The target is a cytoplasmic protein from Enterococcus, possibly just one domain of it.

Target sequence: MKDKNVFNYFKQMYADKAEYKEQMAELKKLPHDYQVVYKEIQNFLWEFTAGSGMDMLEPMYELLAFFQEGANNQVPILDLVGEDVGEFAENMLHEIQAKTRINELKRKMNERVAKEINKEK

Starting nanobody: QVQLVESGGGLVQPGGSLRLSCAASGFTLGNDLDIWVRQAPGKGPEWIAYIKNSRIKFRDDSTKGRFTISRDNAKNTLYLQMTSLKPEDTALYYCARFRPSGSNKAYRGPGTQVTVSS

Computed backbone of the complex, before any changes:
Amino acid sequence: MKDKNVFNYFKQMYADKAEYKEQMAELKKLPHDYQVVYKEIQNFLWEFTAGSGMDMLEPMYELLAFFQEGANNQVPILDLVGEDVGEFAENMLHEIQAKTRINELKRKMNERVAKEINKEK
Amino acid sequence: QVQLVESGGGLVQPGGSLRLSCAASGFTLGNDLDIWVRQAPGKGPEWIAYIKNSRIKFRDDSTKGRFTISRDNAKNTLYLQMTSLKPEDTALYYCARFRPSGSNKAYRGPGTQVTVSS
């Protein structure tokens, strides 16, 4: 089942099982419409991130905190994210992709610098 | 980083007026949701009005008739003009900025107290 596969993927990203369980418990405290939109975004992102090496953990923590603040102020979910939830999710994907590329370039730079410094020894 | 600071609160008589300001520091681009919220003693937060992409929305028609929300993008400042104030408007008023694209960050200020004595 698709939802079962997405569940296992995001569960594997967490540091331990207790952390994932705590985050899902926090999600369940939100209004139902918030929970629906969160899960739809999670499902959307899974389609692009499974097996790709993209780090989804921090973006999903940030999304939960964003939704918690919105719910605390009683903002309707579609006013918060916009009527086009797909566009919101796509913008998240683009930021994750950009961060992934930046981290890759930084890693390669550090590897090249370390190689050159050791070479002069 | 965006930092929000409200000002303009105070003690007023019923029927009076106040203009609240929310100054933001930092540079923000995109489709931020800028919102005024109030919290009366012993009650939960209650959003009043917001601006998103030049669109304005009020939670209730009663505040829409008495309150005006505006934003000066050059000064990165959000305003709430309040008129015909009532004792039930007594609350801590704060602004919040929700940045939905990019980082999904929410910011709020410490608030400014509005007290309408009857």

Every structure and every change in binding we discuss is computed, and none has been measured.

## Position 102

We begin with aspartate in place of Gly102, in the binder's CDR3 loop, numbering sequentially along each chain. Computed against the starting design, our first baseline, the outcome is flat for binding.

Glycine only grazes the target's Glu95, and aspartate does the same. Elsewhere, the binder's Leu33 stops packing against the target's Leu80. The added charge finds no partner, and we keep glycine.

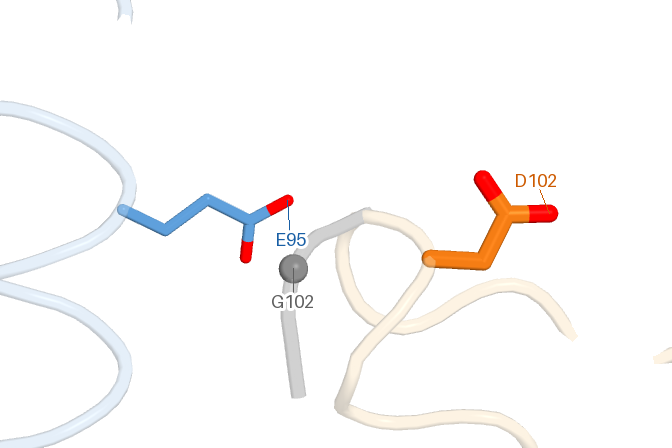
Aspartate in place of Gly102 near the target's Glu95, with the old binder laid onto the new pose, the old side chain gray, the new one orange and target residues blue. Each close-up shows one of several predicted models, with close polar atoms joined by dashes; the discussion ignores those that don't recur across predictions.

## Position 104

With arginine in place of Asn104, also in CDR3, the variant's predicted affinity rises above the baseline.

Asparagine rests against the target's Phe66 and Phe88. Arginine keeps those contacts, reaches the target's Met92 and forms a salt bridge with its Glu95. Its long aliphatic stem and charged tip seem well suited to a hydrophobic patch with an acidic edge. The backbone of the binder's Gly102 also gains a hydrogen bond to Glu95, although the binder's Leu33 and Pro100 loosen from the target's Leu80 and Phe88, respectively. This variant becomes the baseline.

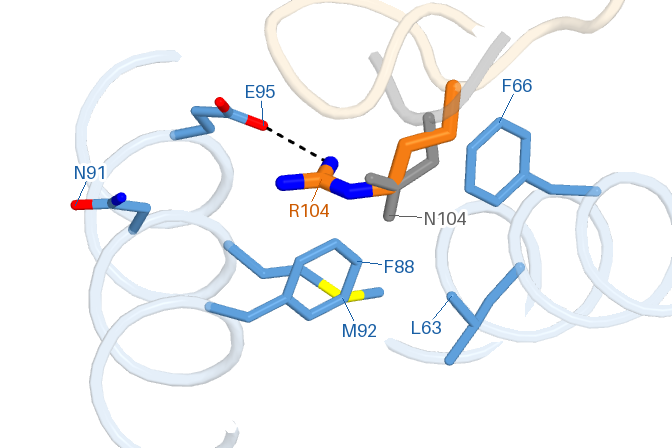
Arginine in place of Asn104, with the target's Phe66, Phe88, Met92 and Glu95.

## Position 57

As a variant of the baseline, the design with histidine in place of Lys57, in CDR2, is predicted to be a weaker binder.

Lysine forms a salt bridge with the target's Asp79, while histidine, shorter and mostly neutral, hardly reaches it. Some new packing appears elsewhere, but the binder's Pro45 and Lys52 lose hydrogen bonds to the target's Gln74 and Leu80, respectively. The missing charge pair is the likely root of the loss, and Lys57 stays.

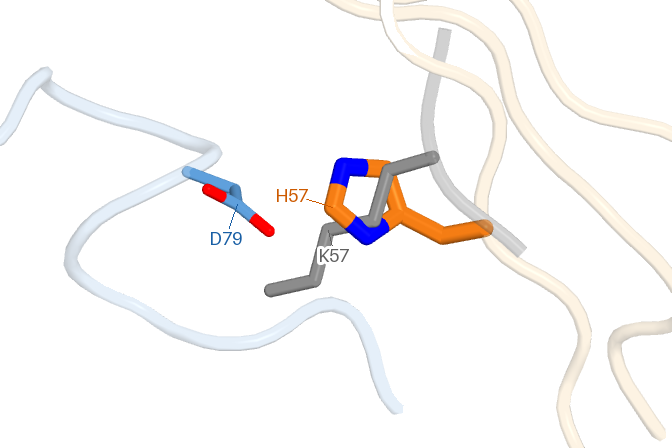
Histidine in place of Lys57, beside the target's Asp79.

## Position 33

In this binder, aspartate in place of Leu33, in CDR1, sharply reduces predicted binding.

Leucine sits in light contact with the target's Val75, Asp79 and Leu80. The variant has no reliable bound structure, so we have no new contacts to read. A plausible explanation is that a carboxylate is unwelcome beside hydrophobic side chains and another acid. We keep leucine.

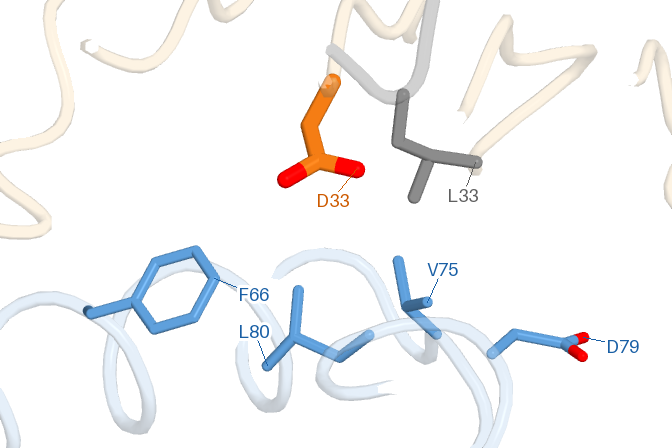
Aspartate in place of Leu33, with the target's Phe66, Val75, Asp79 and Leu80.

## Position 50

Histidine in place of Tyr50, in CDR2, is expected to leave the binder holding the target about as tightly.

Both rings lie against the target's Asp79 and hydrogen-bond to it, so histidine appears able to do tyrosine's job. The binder's Lys52 loses its hydrogen bond to the Asp79 backbone, while its Trp47 gains a backbone hydrogen bond with the target's Asn73 and its Leu33 settles against the target's Leu80. With no net gain, tyrosine stays.

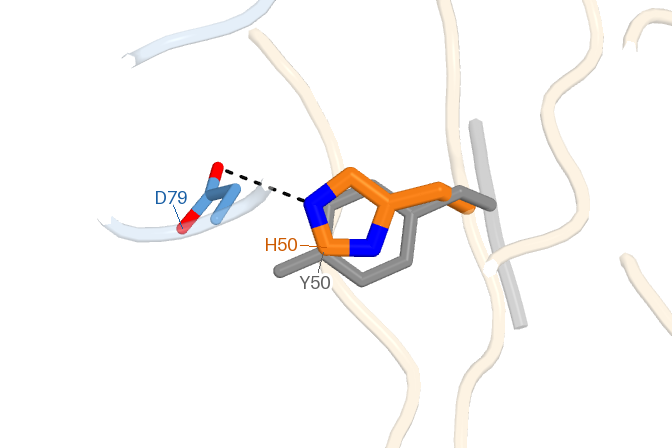
Histidine in place of Tyr50, beside the target's Asp79.

## Position 35

Now take valine in place of Ile35, in CDR1. Computed against the baseline, the outcome is negative for binding.

Isoleucine just brushes the target's Val75, and valine, a carbon smaller, makes no lasting contact. The binder shifts on the target. Its framework residues Pro45 and Trp47 lose their hydrogen bonds to the target's Gln74, while new packing forms around the target's Asn73 and Val75. Isoleucine's bulk may help seat this face of the nanobody, and we retain it.

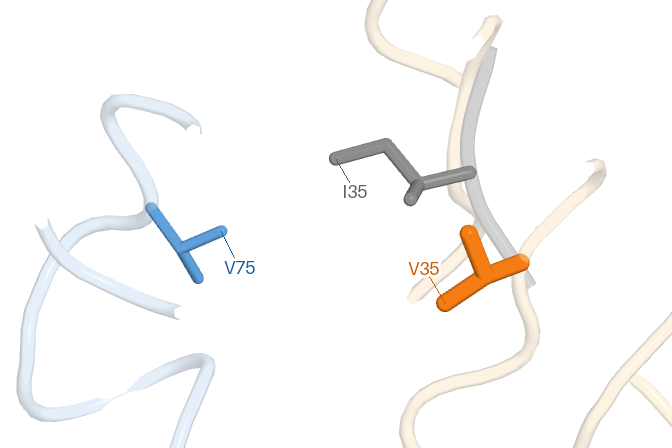
Valine in place of Ile35, near the target's Val75.

## Position 98

With valine in place of Phe98, in CDR3, the variant's predicted affinity sinks far below the baseline.

The phenylalanine ring nestles among the target's Phe66, Glu69, Gly70 and Leu80. With valine, no convincing complex emerges. Glycine in a helix leaves room for a flat ring to lie close, and a short, branched side chain probably cannot fill that space. Phe98 stays.

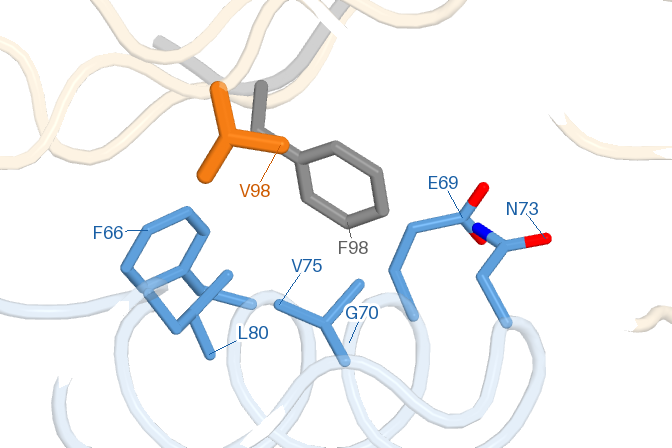
Valine in place of Phe98, with the target's Phe66, Glu69, Gly70 and Leu80.

## Positions 52 and 100

As a variant of the baseline, the design with proline in place of Lys52, in CDR2, and leucine in place of Pro100, in CDR3, is predicted to be a much weaker binder.

Lys52 hydrogen-bonds to the backbone of the target's Asp79 and Leu80, while Pro100 only skims the target's Phe66, Leu80 and Phe88. The variant cannot be placed on the target with confidence. Proline cannot donate lysine's hydrogen bonds and may distort CDR2, but this pair alone cannot tell us which substitution is responsible. We keep the baseline.

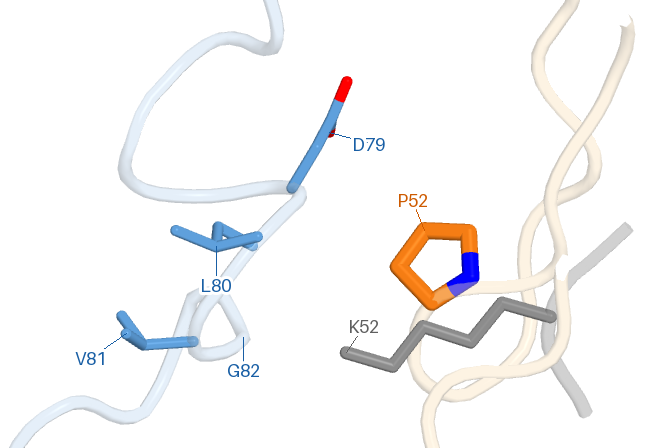
Proline in place of Lys52, with the target's Asp79, Leu80, Val81 and Gly82.

## Position 106

In this binder, leucine in place of Ala106, in CDR3, greatly reduces modelled binding.

Alanine's methyl group sits against Glu69, on a helix of the target. With leucine, the binding arrangement becomes uncertain. The loop may run so close to the helix here that a larger side chain has nowhere to go. We keep alanine.

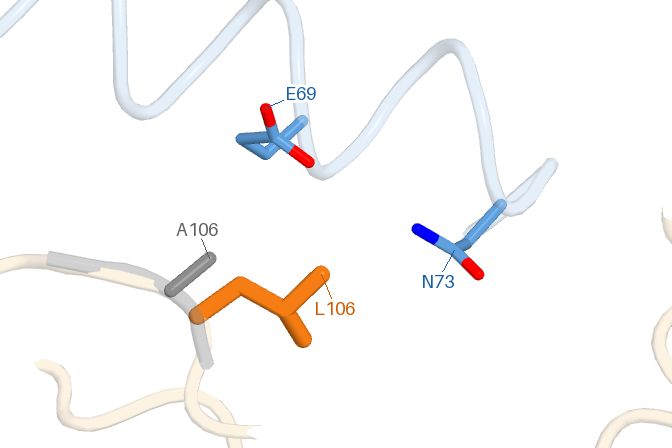
Leucine in place of Ala106, near the target's Glu69 and Asn73.

## Positions 101 and 102

Arginine in place of Ser101, together with asparagine in place of Gly102, is expected to leave the binder gripping the target about as tightly.

In this stretch of CDR3, serine grazes the target's Glu95. Arginine grazes both Glu95 and the target's Asn91, but forms no salt bridge, so a nearby opposite charge is no guarantee of pairing. Position 102 keeps its backbone hydrogen bond to Glu95. Neither substitution is carried forward.

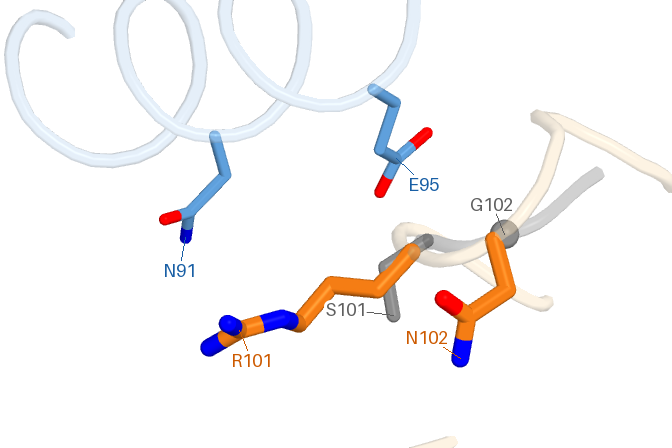
Arginine in place of Ser101 and asparagine in place of Gly102, with the target's Asn91 and Glu95.

## Positions 34 and 104

Here we have asparagine in place of Asp34, in CDR1, and phenylalanine in place of Arg104, in CDR3. Computed against the baseline, the outcome is strongly negative for binding.

Asp34 has no stable contact with the target, whereas Arg104 lies across the target's Phe66, Phe88 and Met92 and pairs with its Glu95. The variant yields no trustworthy complex. Phenylalanine cannot make that salt bridge, which may explain the loss, but an effect of Asn34 within the binder is also possible. Both substitutions are dropped.

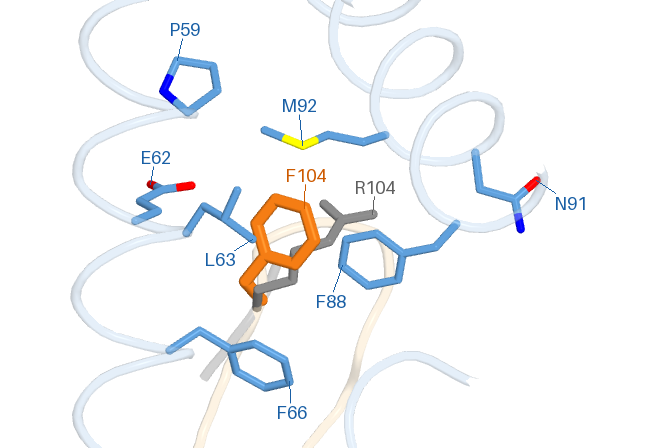
Phenylalanine in place of Arg104, with the target's Leu63, Phe66, Phe88 and Met92.

## Position 100

With leucine in place of Pro100, now on its own, the variant's predicted affinity rises above the baseline.

Where proline only skims the target's Phe66, Leu80 and Phe88, leucine packs against Phe66, and the binder's Leu33 regains its hold on Leu80. A flexible aliphatic side chain seems to reach this hydrophobic surface better from CDR3. The result also points to proline at 52 as the likely problem in the earlier pair. Leu100 joins Arg104 in the baseline.

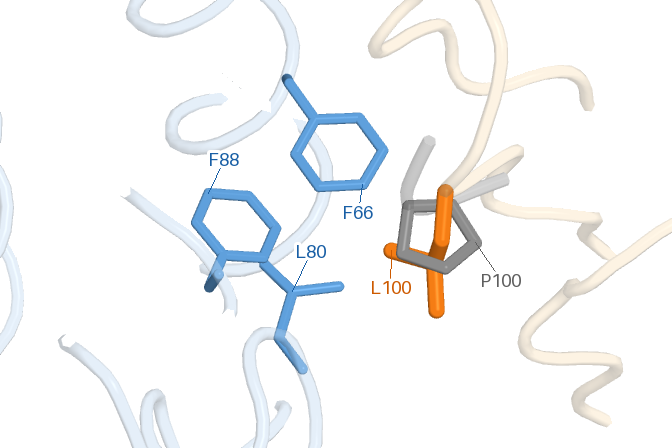
Leucine in place of Pro100, with the target's Phe66, Leu80 and Phe88.

## Position 98 again

As a variant of the baseline, the design with tryptophan in place of Phe98 is predicted to be a far weaker binder.

Phenylalanine fits against the target's Phe66, Glu69, Gly70 and Leu80, but tryptophan gives no dependable binding mode. Since the smaller valine also fares badly, we can infer that this site selects for size and shape as well as hydrophobicity. Phenylalanine remains.

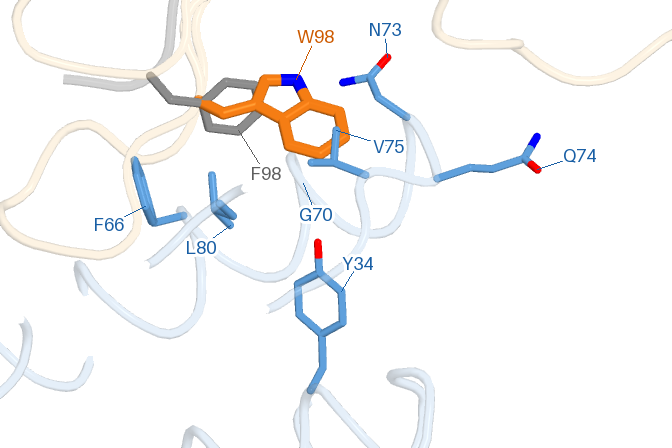
Tryptophan in place of Phe98, laid onto the earlier design's pose, with the target's Phe66, Gly70, Val75 and Leu80.

## Positions 99 and 102

In this binder, proline in place of Arg99, combined with arginine in place of Gly102, severely reduces predicted binding.

Arg99 has only a glancing contact with the target's Phe66, and Gly102 hydrogen-bonds through its backbone to the target's Glu95. The variant finds no clear seat on the target. Proline might bend CDR3 between the binder's Phe98 and Leu100, or arginine might be too bulky at 102, and we cannot separate those effects. The baseline stands.

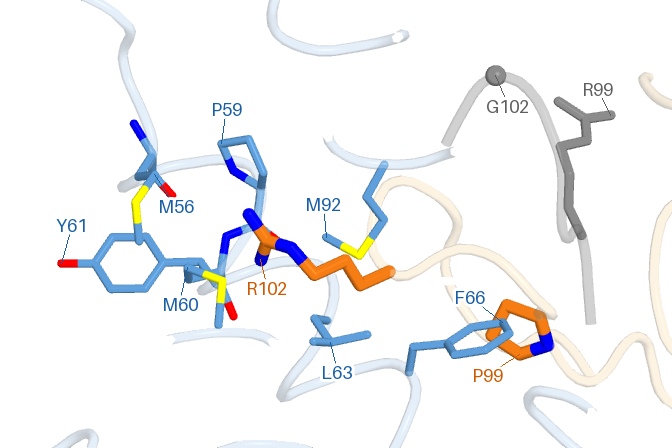
Proline in place of Arg99 and arginine in place of Gly102, laid onto the earlier design's pose, with target residues including Leu63, Phe66 and Met92.

## Position 99

Glycine in place of Arg99 is expected to leave the binder holding the target less tightly.

Both residues merely brush the target's Phe66, so the contacts do not explain the loss. One possibility is that glycine makes CDR3 too flexible just where it presents its hydrophobic side chains. We keep arginine.

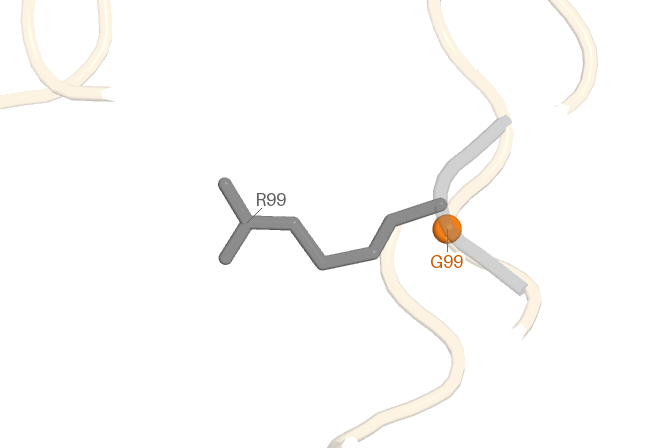
Glycine in place of Arg99, with no target residue close enough to be drawn.

## Position 33 again

Now consider tyrosine in place of Leu33. Computed against the baseline, the outcome is strongly negative for binding.

In the current baseline, this CDR1 leucine rests against the target's Leu80. With tyrosine, there is no credible bound structure to inspect. Taken with the aspartate result, this suggests a site suited to a medium-sized nonpolar side chain, with little tolerance for an acid or a large polar ring. Leucine stays.

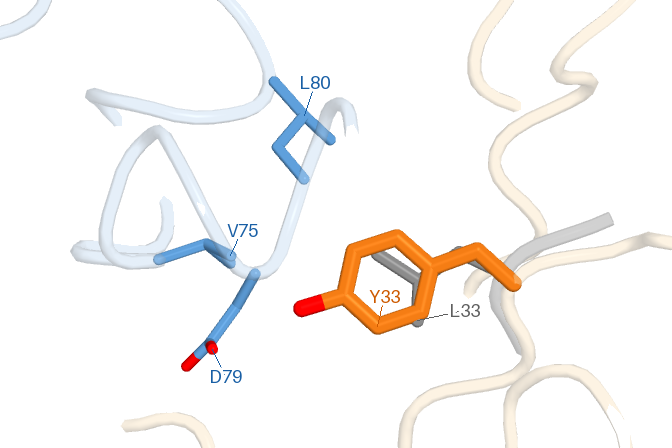
Tyrosine in place of Leu33, with the target's Val75, Asp79 and Leu80.

## Positions 30 and 54

With asparagine in place of Gly30, in CDR1, and threonine in place of Ser54, in CDR2, the variant's predicted affinity climbs above the baseline.

Neither position makes a persistent contact with the target, before or after, so the contacts offer no explanation. Both new residues allow less backbone freedom and might steady their loops, but that is conjecture, and we cannot credit either alone. Both enter the baseline.

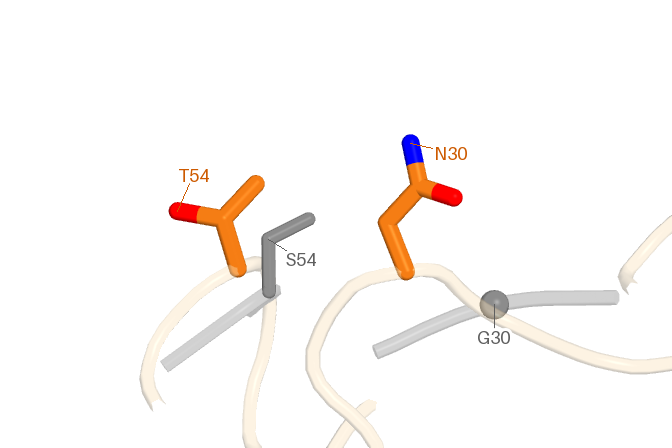
Asparagine in place of Gly30 and threonine in place of Ser54, with no target residue near enough to be drawn.

## Position 102 again

As a variant of the baseline, the design with asparagine in place of Gly102 is predicted to be about as effective a binder.

Either residue hydrogen-bonds to the target's Glu95 through its backbone, which is presumably why the side chain adds little. This agrees with the level results for aspartate here and for asparagine paired with Arg101. Glycine stays.

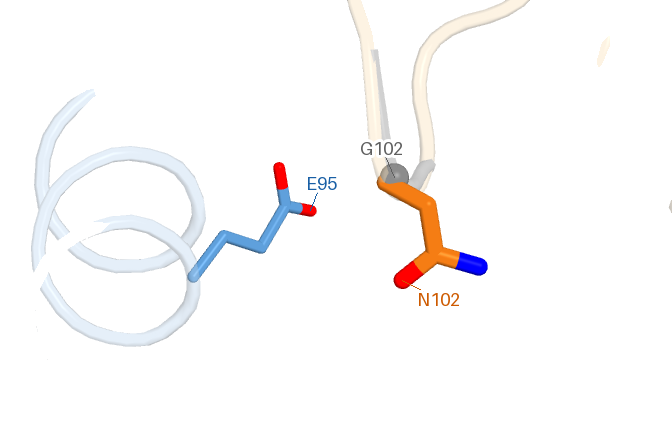
Asparagine in place of Gly102, beside the target's Glu95.

## Position 100 again

In this binder, tryptophan in place of Leu100 greatly reduces predicted binding.

Leucine now lies against both Phe66 and Phe88 of the target. Tryptophan keeps Phe88, reaches the target's Val81 and hydrogen-bonds to the backbone of its Leu80. However, it gives up Phe66, and the binder's Trp47 loses its packing against the target's Val75. Since leucine also improves on proline while engaging Phe66, that contact may matter more than the new ones. We keep leucine.

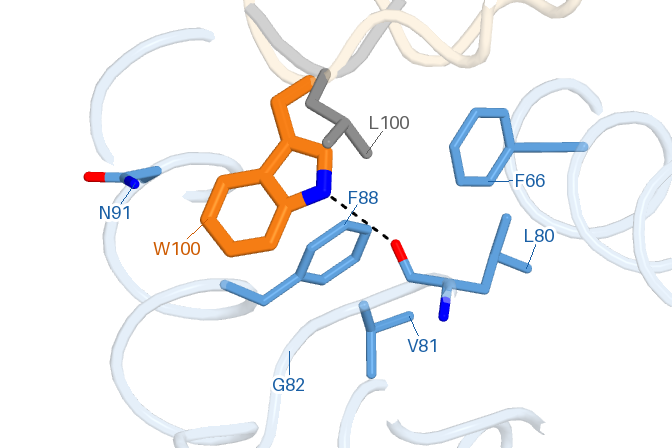
Tryptophan in place of Leu100, with the target's Phe66, Leu80, Val81 and Phe88.

## The resulting design

The best design carries asparagine in place of Gly30, threonine in place of Ser54, leucine in place of Pro100 and arginine in place of Asn104. It is predicted to bind far better than the starting nanobody, and its interface is modelled with confidence.

Final sequence: QVQLVESGGGLVQPGGSLRLSCAASGFTLNNDLDIWVRQAPGKGPEWIAYIKNTRIKFRDDSTKGRFTISRDNAKNTLYLQMTSLKPEDTALYYCARFRLSGSRKAYRGPGTQVTVSS

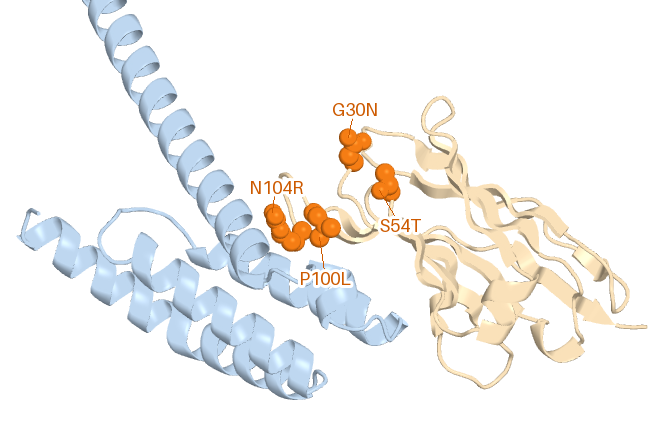
The whole final complex, with the target pale blue, the binder pale orange and the side chains that differ from the start as orange spheres.

So what does this target want? The predictions favor a CDR3 that covers the hydrophobic surface around the target's Phe66 and Phe88 with closely fitted side chains. On the binder, that means phenylalanine at 98, leucine at 100, a small residue at 106, and arginine at 104, which combines packing with a salt bridge to the target's Glu95. The binder's position 102 contributes through its backbone and accepts glycine or asparagine.

Around the target's Asp79 and Leu80, the predictions favor a binder with a positive charge at 57, a hydrogen-bond donor such as lysine at 52, tyrosine or histidine at 50, and leucine at 33. The binder's framework residues Pro45, Trp47 and Tyr94 hold the target's stretch from Asn73 to Pro76, a fit that the binder's Ile35 seems to support. Arginine at 99 and the pair of Asn30 and Thr54 are also favored in the binder, despite little or no contact.

The predictions argue against an acid or a large ring at 33, a smaller or larger side chain at 98, tryptophan at 100, extra bulk at 106, and trimming 35 or 99. Proline at 52 or 99 and phenylalanine at 104 also call for caution, though we see each only alongside another substitution.